# Side-chain swaps in an antibody Fv modelled against a Troedvirus tail fiber protein

Target, Troedvirus tail fiber protein (possibly a single domain; residues unprefixed): MPLIEETYQMSNAHKFNISLEATVVTAQTAVDQLTVARAAVKVAATTKAGLAKMEGLRGDKKYLNDLFRSDKSNEEVIVQILRNGLRQVIGELAGEASDSEQTVRFGNISVKVRE

Starting Fv (heavy chain H: and light chain L:, each numbered sequentially): VH: EVKLEESGGGLVQPGGSMKLSCAASGFIFTVEFIDWVRQSPEKGLEWVAEIPDFLLYSAIHYAESVKGRFTVSRDDSKSSVYLQMNSLRAEDTGIYYCSGGDFDYWGQGTLVTVSA VL: QVVLTQSPGIMSASPGEKVTITCSASSSISYMYWFQQKPGTSPKLWIYSTSNLQSGVPARFRGSGSGTSYSLTISRMEAEDAATYYCQQKGEKSVTFGGGTKLEIK

The predicted pose of the binder on its target:
Amino acid sequence: MPLIEETYQMSNAHKFNISLEATVVTAQTAVDQLTVARAAVKVAATTKAGLAKMEGLRGDKKYLNDLFRSDKSNEEVIVQILRNGLRQVIGELAGEASDSEQTVRFGNISVKVRE
Amino acid sequence: EVKLEESGGGLVQPGGSMKLSCAASGFIFTVEFIDWVRQSPEKGLEWVAEIPDFLLYSAIHYAESVKGRFTVSRDDSKSSVYLQMNSLRAEDTGIYYCSGGDFDYWGQGTLVTVSA
Amino acid sequence: QVVLTQSPGIMSASPGEKVTITCSASSSISYMYWFQQKPGTSPKLWIYSTSNLQSGVPARFRGSGSGTSYSLTISRMEAEDAATYYCQQKGEKSVTFGGGTKLEIK
């Protein structure tokens, strides 16, 4: 006996926009250490051995190496590290919030410096 | 001069806990990742975990064999990294090294024995 | 996870012989690293980024390979080269070592 009724498919997906504000205070000792670390990386980049070792870097190690070698100010470097770190921490919450009954996915996570 | 020194190893029963320390000196702790690597006669060298040495970039990575049981942390004021090991198993037995400079520098290792 | 298989597990060589140690990866990788370890000591980085000798490594050592097949070669075995050699690859979120090759002097 065939079914005559049409079955409607309903979306069980619900979409949200989420906004929050954060303040991060970086200790002066960390800023001073960044200056020393960047100088060391830039010196290493002037040698054949240093460049060859940098060529093998992957993932987060490559990201930080490229950032440290750049012409960016320490403030710009700190801001980029914090934006990337905040995106990663917030993105990881999707897994923490998901279970067998509900799947949480975050789309593009936008972290902007505010004035 | 970069120096790394592990400490905290010893004898522990299965299911027990132990915390290892890695004390660093020189500039290595300010730029680079510190990696924990263990060694046993059966498995040779086995990577365990990796931690960056700066504030918010907190991407710590673990080998699958230790996820959920081991935790890496740091104390920048002491230039030290720690490996907290919980729910220890016989297969966790080995010499534990901390390594820095993308495996360019190694400590002398500390022995962990997990045995009844 | 990339699995590294070293071959042979153990080998012996006489002084002056050419030695080749191989490392096979379960999937293609970009760079291979090699470590030397002598008993009672920590591993030492020996060859980095496939073919570059670490400072202080004798010129008789050579690293080569690509894709899934990599090797460490000693052009002329010396007694001091007797050690265990480990290959290593580094991924974005993990690191793996080969099982090691114990190289003995005859």
């Amino acid at each position: 006996m065939p079914l005559i009724e049409e079955t409607y498919q309903m979306s069980n997906a619900h979409k949200f926009n989420i906004s929050l504000e954060a303040t991060v205070v970086t200790a002066q000792t960390a800023v001073d250490q960044l200056t020393v670390a960047r100088a060391a990386v830039k010196v290493a980049a002037t040698t054949k051995a240093g460049l060859a070792k940098m060529e093998g870097l992957r993932g987060d190690k490559k990201y930080l190496n490229d950032l440290f070698r750049s012409d960016k100010s320490n403030e710009e470097v700190i801001v980029q590290i914090l934006r990337n770190g905040l995106r990663q921490v917030i993105g990881e919450l999707a897994g923490e919030a998901s279970d067998s009954e509900q799947t949480v996915r975050f789309g593009n996570i936008s972290v902007k410096v505010r004035e | 001069e970069v120096k790394l020194e592990e400490s905290g190893g010893g004898l522990v029963q299965p299911g027990g806990s132990m915390k290892l320390s890695c004390a660093a000196s020189g500039f290595i702790f300010t730029v680079e990742f510190i990696d924990w690597v263990r060694q046993s006669p059966e498995k040779g060298l086995e990577w365990v975990a990796e931690i960056p040495d700066f504030l918010l970039y907190s991407a710590i990575h673990y080998a699958e064999s230790v996820k959920g049981r081991f935790t890496v942390s740091r104390d920048d004021s002491k230039s030290s990294v720690y490996l907290q090991m919980n729910s220890l198993r016989a297969e966790d037995t080995g010499i534990y090294y901390c390594s820095g400079g993308d495996f360019d520098y190694w400590g002398q290792g500390t022995l962990v024995t997990v045995s009844a | 996870q990339v699995v590294l298989t070293q071959s042979p597990g153990i080998m012996s060589a006489s002084p002056g012989e050419k030695v080749t140690i191989t490392c096979s990866a379960s999937s293609s990788i970009s760079y291979m690293y090699w470590f030397q370890q002598k008993p009672g000591t920590s591993p030492k980085l020996w060859i980095y980024s496939t073919s570059n000798l670490q400072s202080g490594v004798p010129a008789r050592f050579r690293g080569s390979g690509s894709g899934t097949s990599y090797s460490l070669t000693i052009s002329r075995m010396e007694a001091e080269d007797a050690a265990t050699y480990y290959c290593q690859q580094k991924g974005e979120k993990s690191v793996t070592f080969g099982g090691g090759t114990k190289l003995e002097i005859k």

All structures and outcomes were computed rather than measured.

## 1. H:Y57→S

In CDR-H2, H:Y57 hydrogen-bonded to D60 and packed against D60 and Y63. Computed against the starting design, the swap was flat for binding. Serine lost these contacts and only grazed I81, suggesting that the ring contributed little in this setting. The starting design remained the running best.

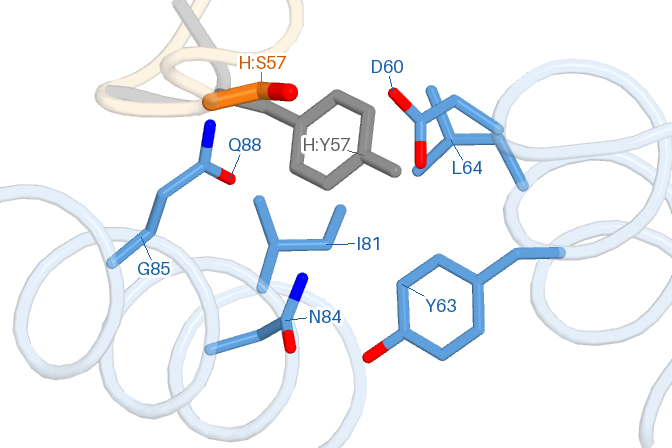
H:Y57→S near D60, Y63 and I81, with the old side chain in gray, the new one in orange and target residues in blue. These views use one predicted model apiece and draw its polar contacts as dashes; some don't hold up in repeat predictions, and the text doesn't count them.

## 2. H:D104→E

H:D104, in CDR-H3, formed a salt bridge with K53. The predicted verdict was unchanged binding, and the swap was not kept. Glutamate retained the bridge and added packing against K53, whose flexible side chain could probably meet an acid of either length.

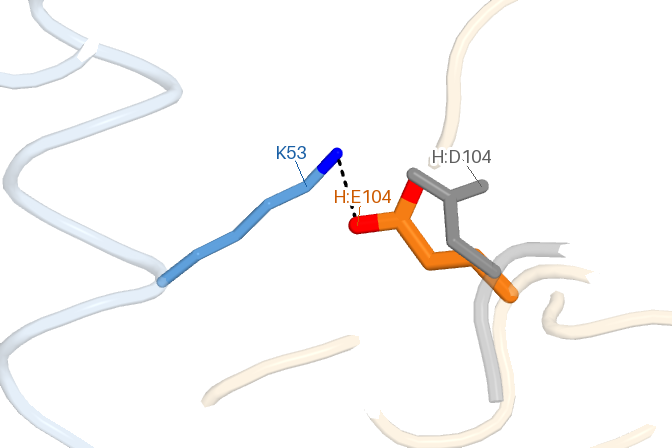
H:D104→E beside K53.

## 3. H:D53→S + L:S30→D + L:E92→D

H:D53 (CDR-H2) had no steady target contact, L:S30 (CDR-L1) hydrogen-bonded to R58, and L:E92 (CDR-L3) lay against G59. The combination was a predicted upgrade to binding and became the running best.

L:D30 formed a salt bridge with R58, L:D92 stayed against G59, and H:S53 brushed L64. H:L56 shifted from L82 and L86 toward D60 and Y63. Charge pairing with R58 and removal of an acid near hydrophobic L64 were both plausible benefits, but this variant could not separate them.

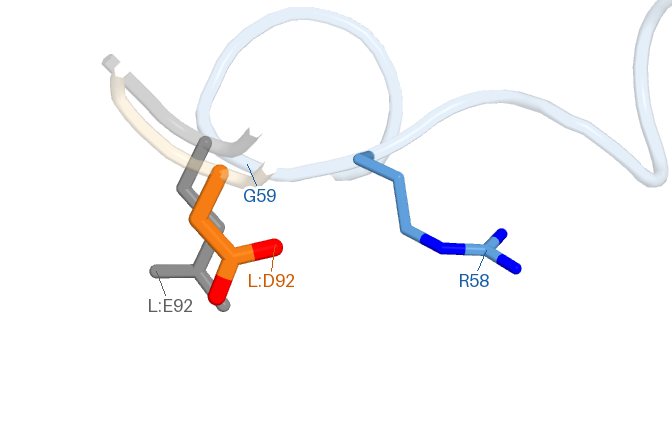
L:E92→D beside R58 and G59.

## 4. H:P52→F

H:P52, in CDR-H2, made no lasting contact with the target. Relative to the running best, the swap was predicted to favor complex formation, and it was carried forward.

Phenylalanine packed against L64. H:F54 gained A30 and L34, and H:L55 gained I78, while H:V31 lost F68 and H:L56 left D60 and Y63. The ring probably covered hydrophobic helix surface, and removing proline may also have let the loop settle differently.

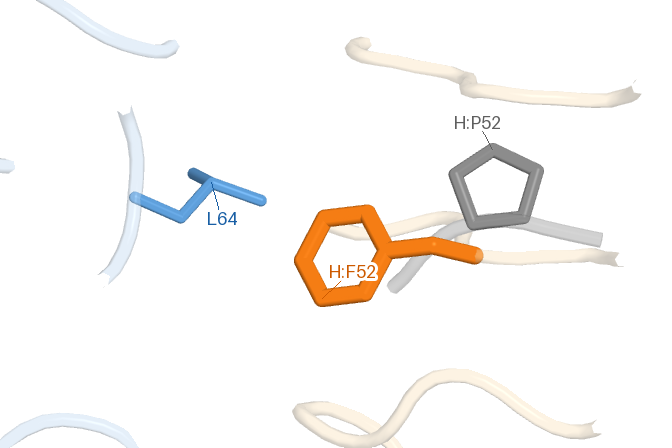
H:P52→F beside L64.

## 5. H:F54→L + H:Y57→N + H:S58→T

In the running best, H:F54 packed against A30 and L34, and the H:S58 backbone hydrogen-bonded to Q88. H:Y57 hydrogen-bonded to D60 and contacted Y63, L64, I81 and N84. Together, these CDR-H2 swaps weakened predicted binding and were discarded.

H:L54 contacted I81 instead. H:N57 lay against I81 and N84 and hydrogen-bonded to the I81 backbone, but lost D60, Y63 and L64. H:T58 kept the Q88 bond, while the H:D35 salt bridge with K61 disappeared. Losing two aromatic rings may have reduced hydrophobic coverage.

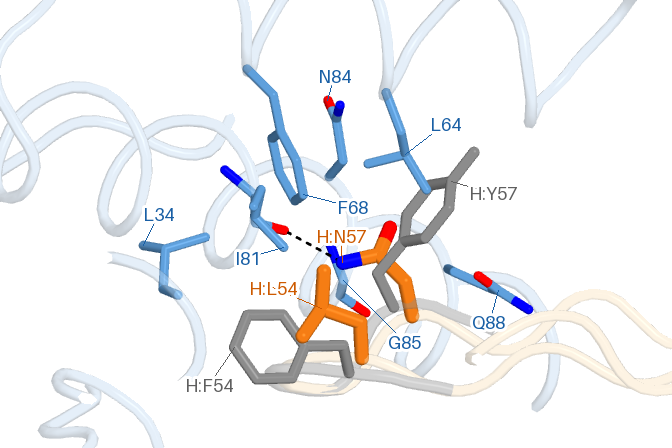
H:Y57→N + H:F54→L near L34, L64, I81 and N84.

## 6. H:S58→Y

H:S58 engaged Q88 through a backbone hydrogen bond. In the model, the swap made the binder far less sticky toward the target, and it was rejected.

Tyrosine found no stable contact. In CDR-H1, H:V31 lost A37 and H:F33 lost D60 and L64, while H:F52 gained K61 and H:L55 gained L64 and F68. Such widespread changes suggested that the bulky ring disturbed the seating of both loops.

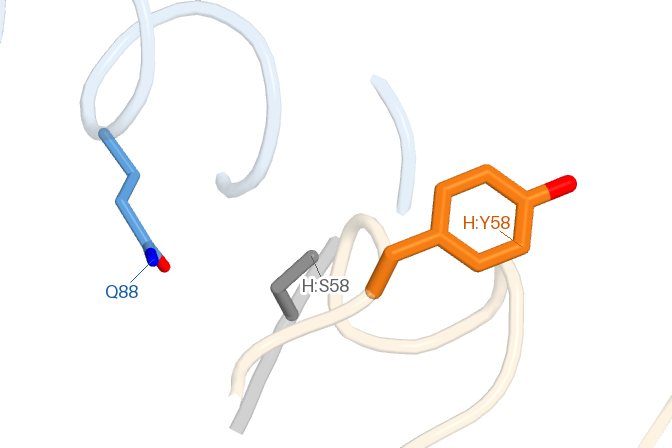
H:S58→Y near Q88.

## 7. H:D104→E

H:D104 still paired with K53 when this swap was tested on the current running best. The computed outcome was flat for binding, so aspartate stayed. Glutamate again kept the salt bridge and packed against the lysine, with no evident benefit from its extra length.

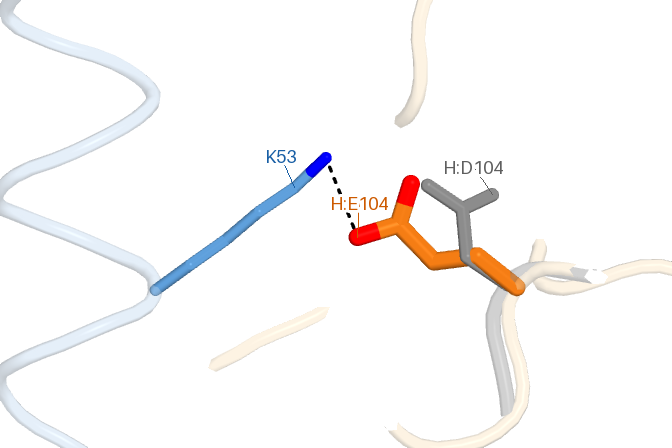
H:D104→E next to K53.

## 8. L:I29→V

L:I29, in CDR-L1, had no steady target contact. The modelled verdict was unchanged binding, and the swap was set aside. Valine made no contact either, and removing one carbon presumably left the loop much as it was.

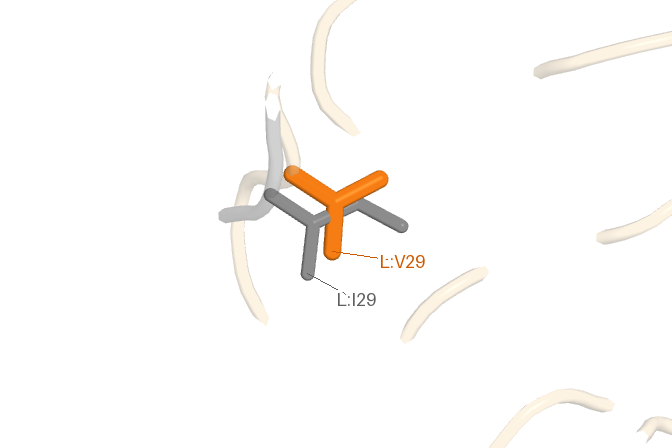
L:I29→V, with no target residue close enough to be drawn.

## 9. L:K90→N

L:K90, in CDR-L3, only grazed R58. The swap was predicted to be neutral for binding and was not adopted. Asparagine lightly touched G56 and R58, and the H:D35 bridge to K61 was lost. Removing a positive charge near R58 brought no clear gain, perhaps because the contact was so marginal.

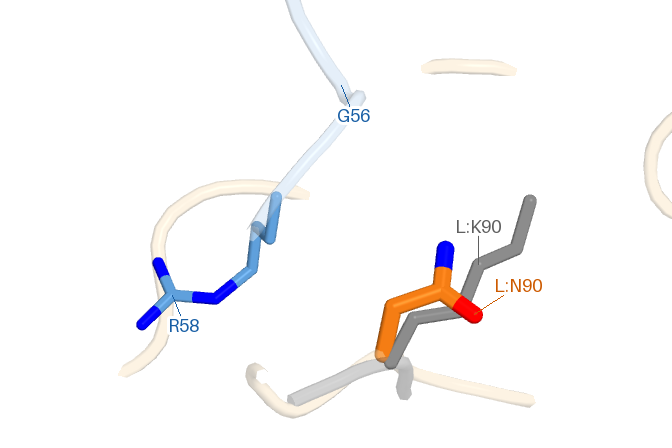
L:K90→N near G56 and R58.

## 10. H:I28→P + H:T30→A + H:V31→T

In CDR-H1, H:I28 packed against Q33 and V36, H:T30 contacted and hydrogen-bonded to Q33, and H:V31 lay against A37. The combination seemed to leave predicted complex formation unaffected, and the running best stood.

H:P28 merely brushed V36, and H:A30 kept the Q33 packing without the hydrogen bond. H:T31 contacted both A37 and F68. Either the lost contacts mattered little or small gains offset them.

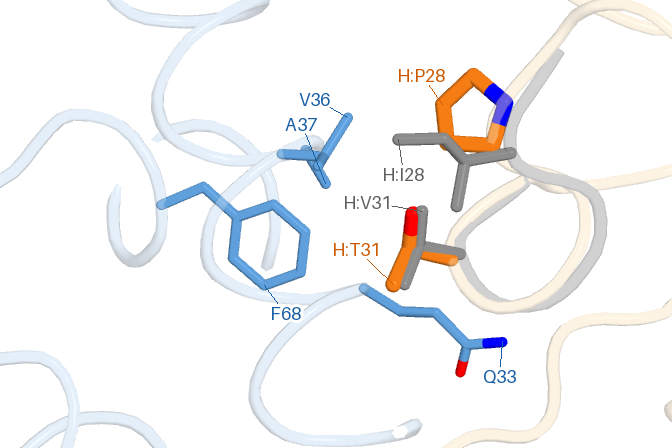
H:V31→T + H:I28→P near Q33, V36, A37 and F68.

## 11. H:S58→T

This swap, which addressed the serine whose backbone bonded to Q88, had also been part of variant 5. Alone it had no appreciable effect on predicted binding and was not kept. Threonine preserved the bond, so the position appeared to accept a small side chain far better than tyrosine. The loss in variant 5 therefore more likely involved the two aromatic residues.

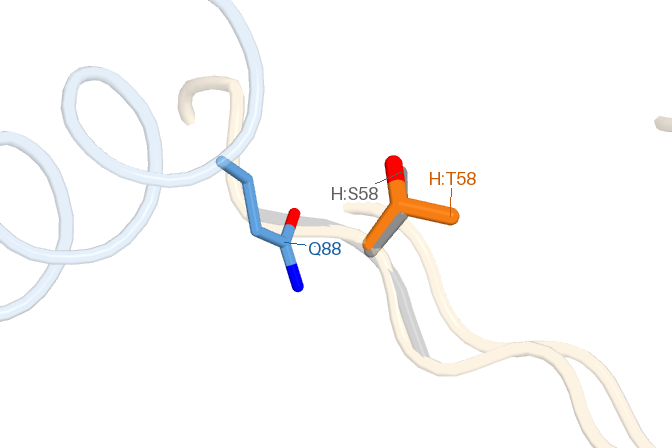
H:S58→T near Q88.

## 12. H:T30→I + H:L56→W + L:Y48→N

H:T30 hydrogen-bonded to Q33, H:L56 packed against L82, G85 and L86, and the framework residue L:Y48 covered A49, A52 and K53. The swaps rendered the modelled binder less sticky toward the target and were dropped.

H:I30 kept only packing with Q33, while H:W56 added V24 and V89 to the leucine's contacts. L:N48 retained only K53. The L:Q54 hydrogen bond to K53 vanished, although the H:G101 backbone gained one. Uncovering the alanines may have outweighed the tryptophan's wider reach, but no swap was isolated.

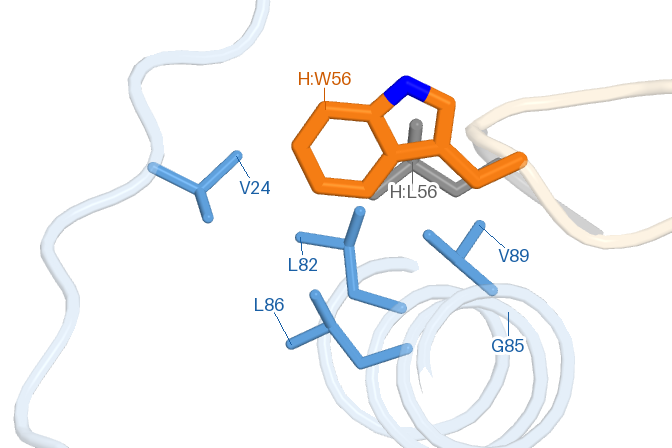
H:L56→W among V24, L82, G85, L86 and V89.

## 13. H:I28→W + H:A59→H + L:Y48→W

H:I28 contacted Q33 and V36, H:A59 (CDR-H2) contacted D60, and L:Y48 rested on A49, A52 and K53. Computed against the running best, the set was flat for binding and was not retained.

Both tryptophans preserved their predecessors' contacts, and H:H59 added a hydrogen bond to D60. H:Y57 moved from Y63 and L64 toward D60 and G85, and the H:D35 bridge was lost. The result was consistent with one aromatic ring standing in for another at L:48.

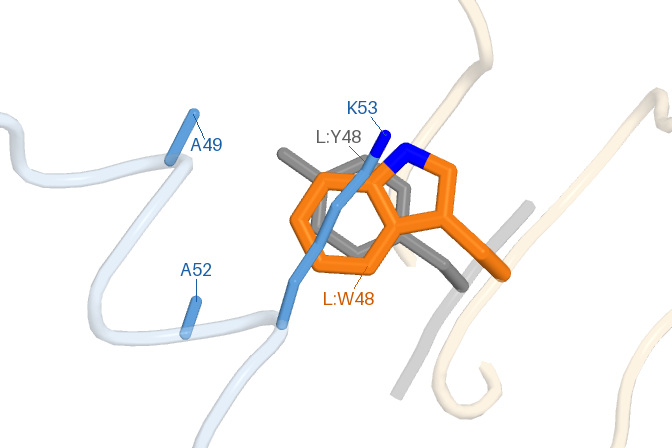
L:Y48→W against A49, A52 and K53.

## 14. H:Y57→S + L:Y48→I + L:G91→T

H:Y57 engaged D60, Y63, L64, I81 and N84, L:Y48 covered A49, A52 and K53, and L:G91 (CDR-L3) grazed R58. The predicted verdict was reduced binding, and the swaps were discarded.

H:S57 hydrogen-bonded to N84 and the backbones of I81 and G85, and L:T91 still only grazed R58. L:I48 lost A49, and the bonds from L:Q54 to K53 and H:D35 to K61 disappeared. H:Y57→S had been neutral in variant 1, which cast suspicion on the light-chain swaps, although the tyrosine had since acquired more contacts.

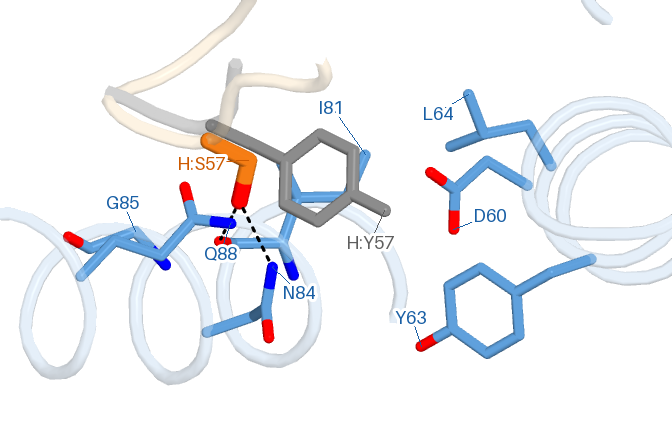
H:Y57→S near D60, Y63, I81, N84 and G85.

## 15. H:L56→D + L:Y48→Q + L:D92→S

H:L56 packed against L82, G85 and L86, and L:Y48 against A49, A52 and K53. L:D92 lay against G59 and, in the running best, also formed a salt bridge with R58. The combination was a predicted downgrade to binding and was rejected.

H:D56 hydrogen-bonded to the L86 backbone but placed a charge beside leucines. L:S92 lost the R58 bridge, and L:Q48 contacted only K53. That lysine lost its bonds to H:D104 and L:Q54 while gaining the H:G101 backbone. Any of these changes could have contributed.

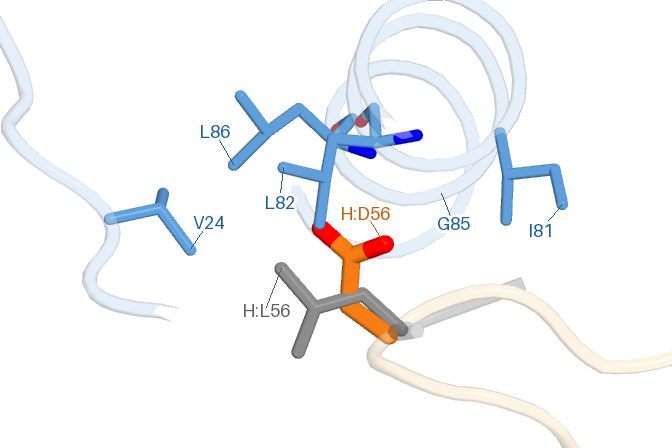
H:L56→D near L82, G85 and L86.

## 16. H:D35→S

H:D35, in CDR-H1, formed a salt bridge with K61. The swap was predicted to leave complex formation essentially unaffected and was not kept. Serine made no steady contact. H:E50 and H:D102 also paired with K61, which probably made this third acid dispensable.

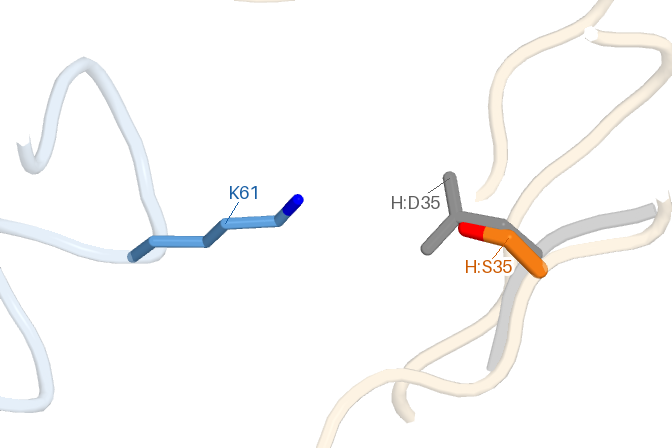
H:D35→S near K61.

## 17. H:D102→H

H:D102, in CDR-H3, was another salt-bridge partner of K61. The swap had no clear effect on computed binding, so the running best stood. Histidine packed against L57 and K61, and both this bridge and that of H:D35 were lost. The remaining H:E50 bridge and the new packing may have sufficed.

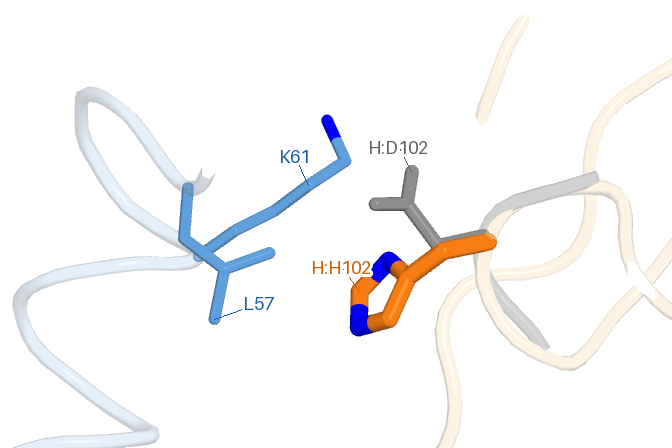
H:D102→H beside L57 and K61.

## 18. L:D92→E

L:D92 paired with R58 and lay against G59. Restoring the original glutamate left the modelled binder no more or less sticky, and aspartate was retained. L:E92 kept G59 but not the salt bridge, perhaps expendable because L:D30 already paired with R58. This suggested that the gain in variant 3 came mainly from its other two swaps.

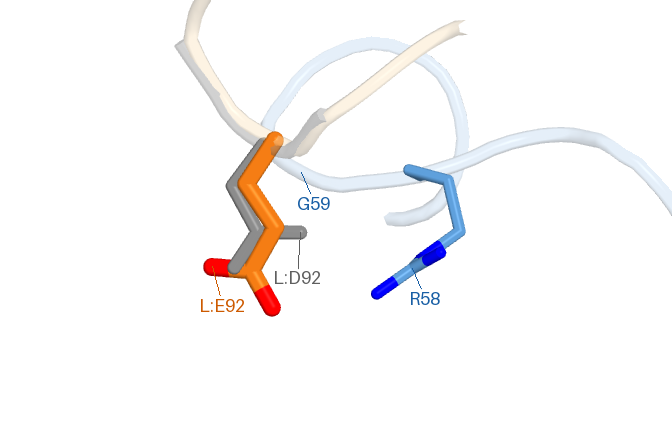
L:D92→E beside R58 and G59.

## Final design and what the predictions favor

The overall best was variant 4, carrying H:P52→F + H:D53→S + L:S30→D + L:E92→D. Its interface was modelled with confidence, and its predicted binding was far better than that of the start.

Final sequence: VH: EVKLEESGGGLVQPGGSMKLSCAASGFIFTVEFIDWVRQSPEKGLEWVAEIFSFLLYSAIHYAESVKGRFTVSRDDSKSSVYLQMNSLRAEDTGIYYCSGGDFDYWGQGTLVTVSA VL: QVVLTQSPGIMSASPGEKVTITCSASSSIDYMYWFQQKPGTSPKLWIYSTSNLQSGVPARFRGSGSGTSYSLTISRMEAEDAATYYCQQKGDKSVTFGGGTKLEIK

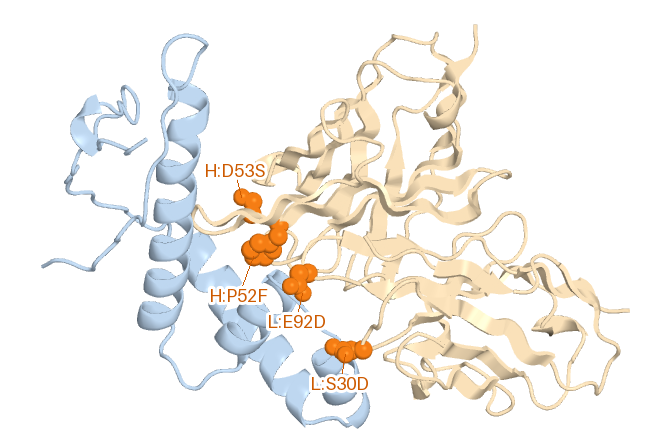
The final complex, with the target in pale blue, the binder in pale orange and side chains that differ from the start as orange spheres.

The predictions favored hydrophobic CDR-H2 side chains against the target's helices. The best-supported choice was phenylalanine at H:52, against L64, the only swap that improved predicted binding alone. Beside it, H:F54 covered A30 and L34, H:L55 and H:L56 covered the surface from I78 to L86, and H:Y57 reached from D60 to N84. Small serine or threonine suited H:58, where the backbone met Q88.

The target's basic residues were matched by acids: L:D30 at R58, aspartate or glutamate at H:104 for K53, and a cluster around K61, in which H:D35 and H:D102 were each replaceable and H:E50 was never varied. An aromatic residue appeared preferable at L:48. All three variants without one lost the A49 contact and the L:Q54 bond to K53 and had weaker predicted binding, although each carried other swaps.

The predictions argued most strongly against tyrosine at H:58. More tentatively, they disfavored removing both rings at H:54 and H:57, or placing an acid at H:53 or H:56 beside hydrophobic surface.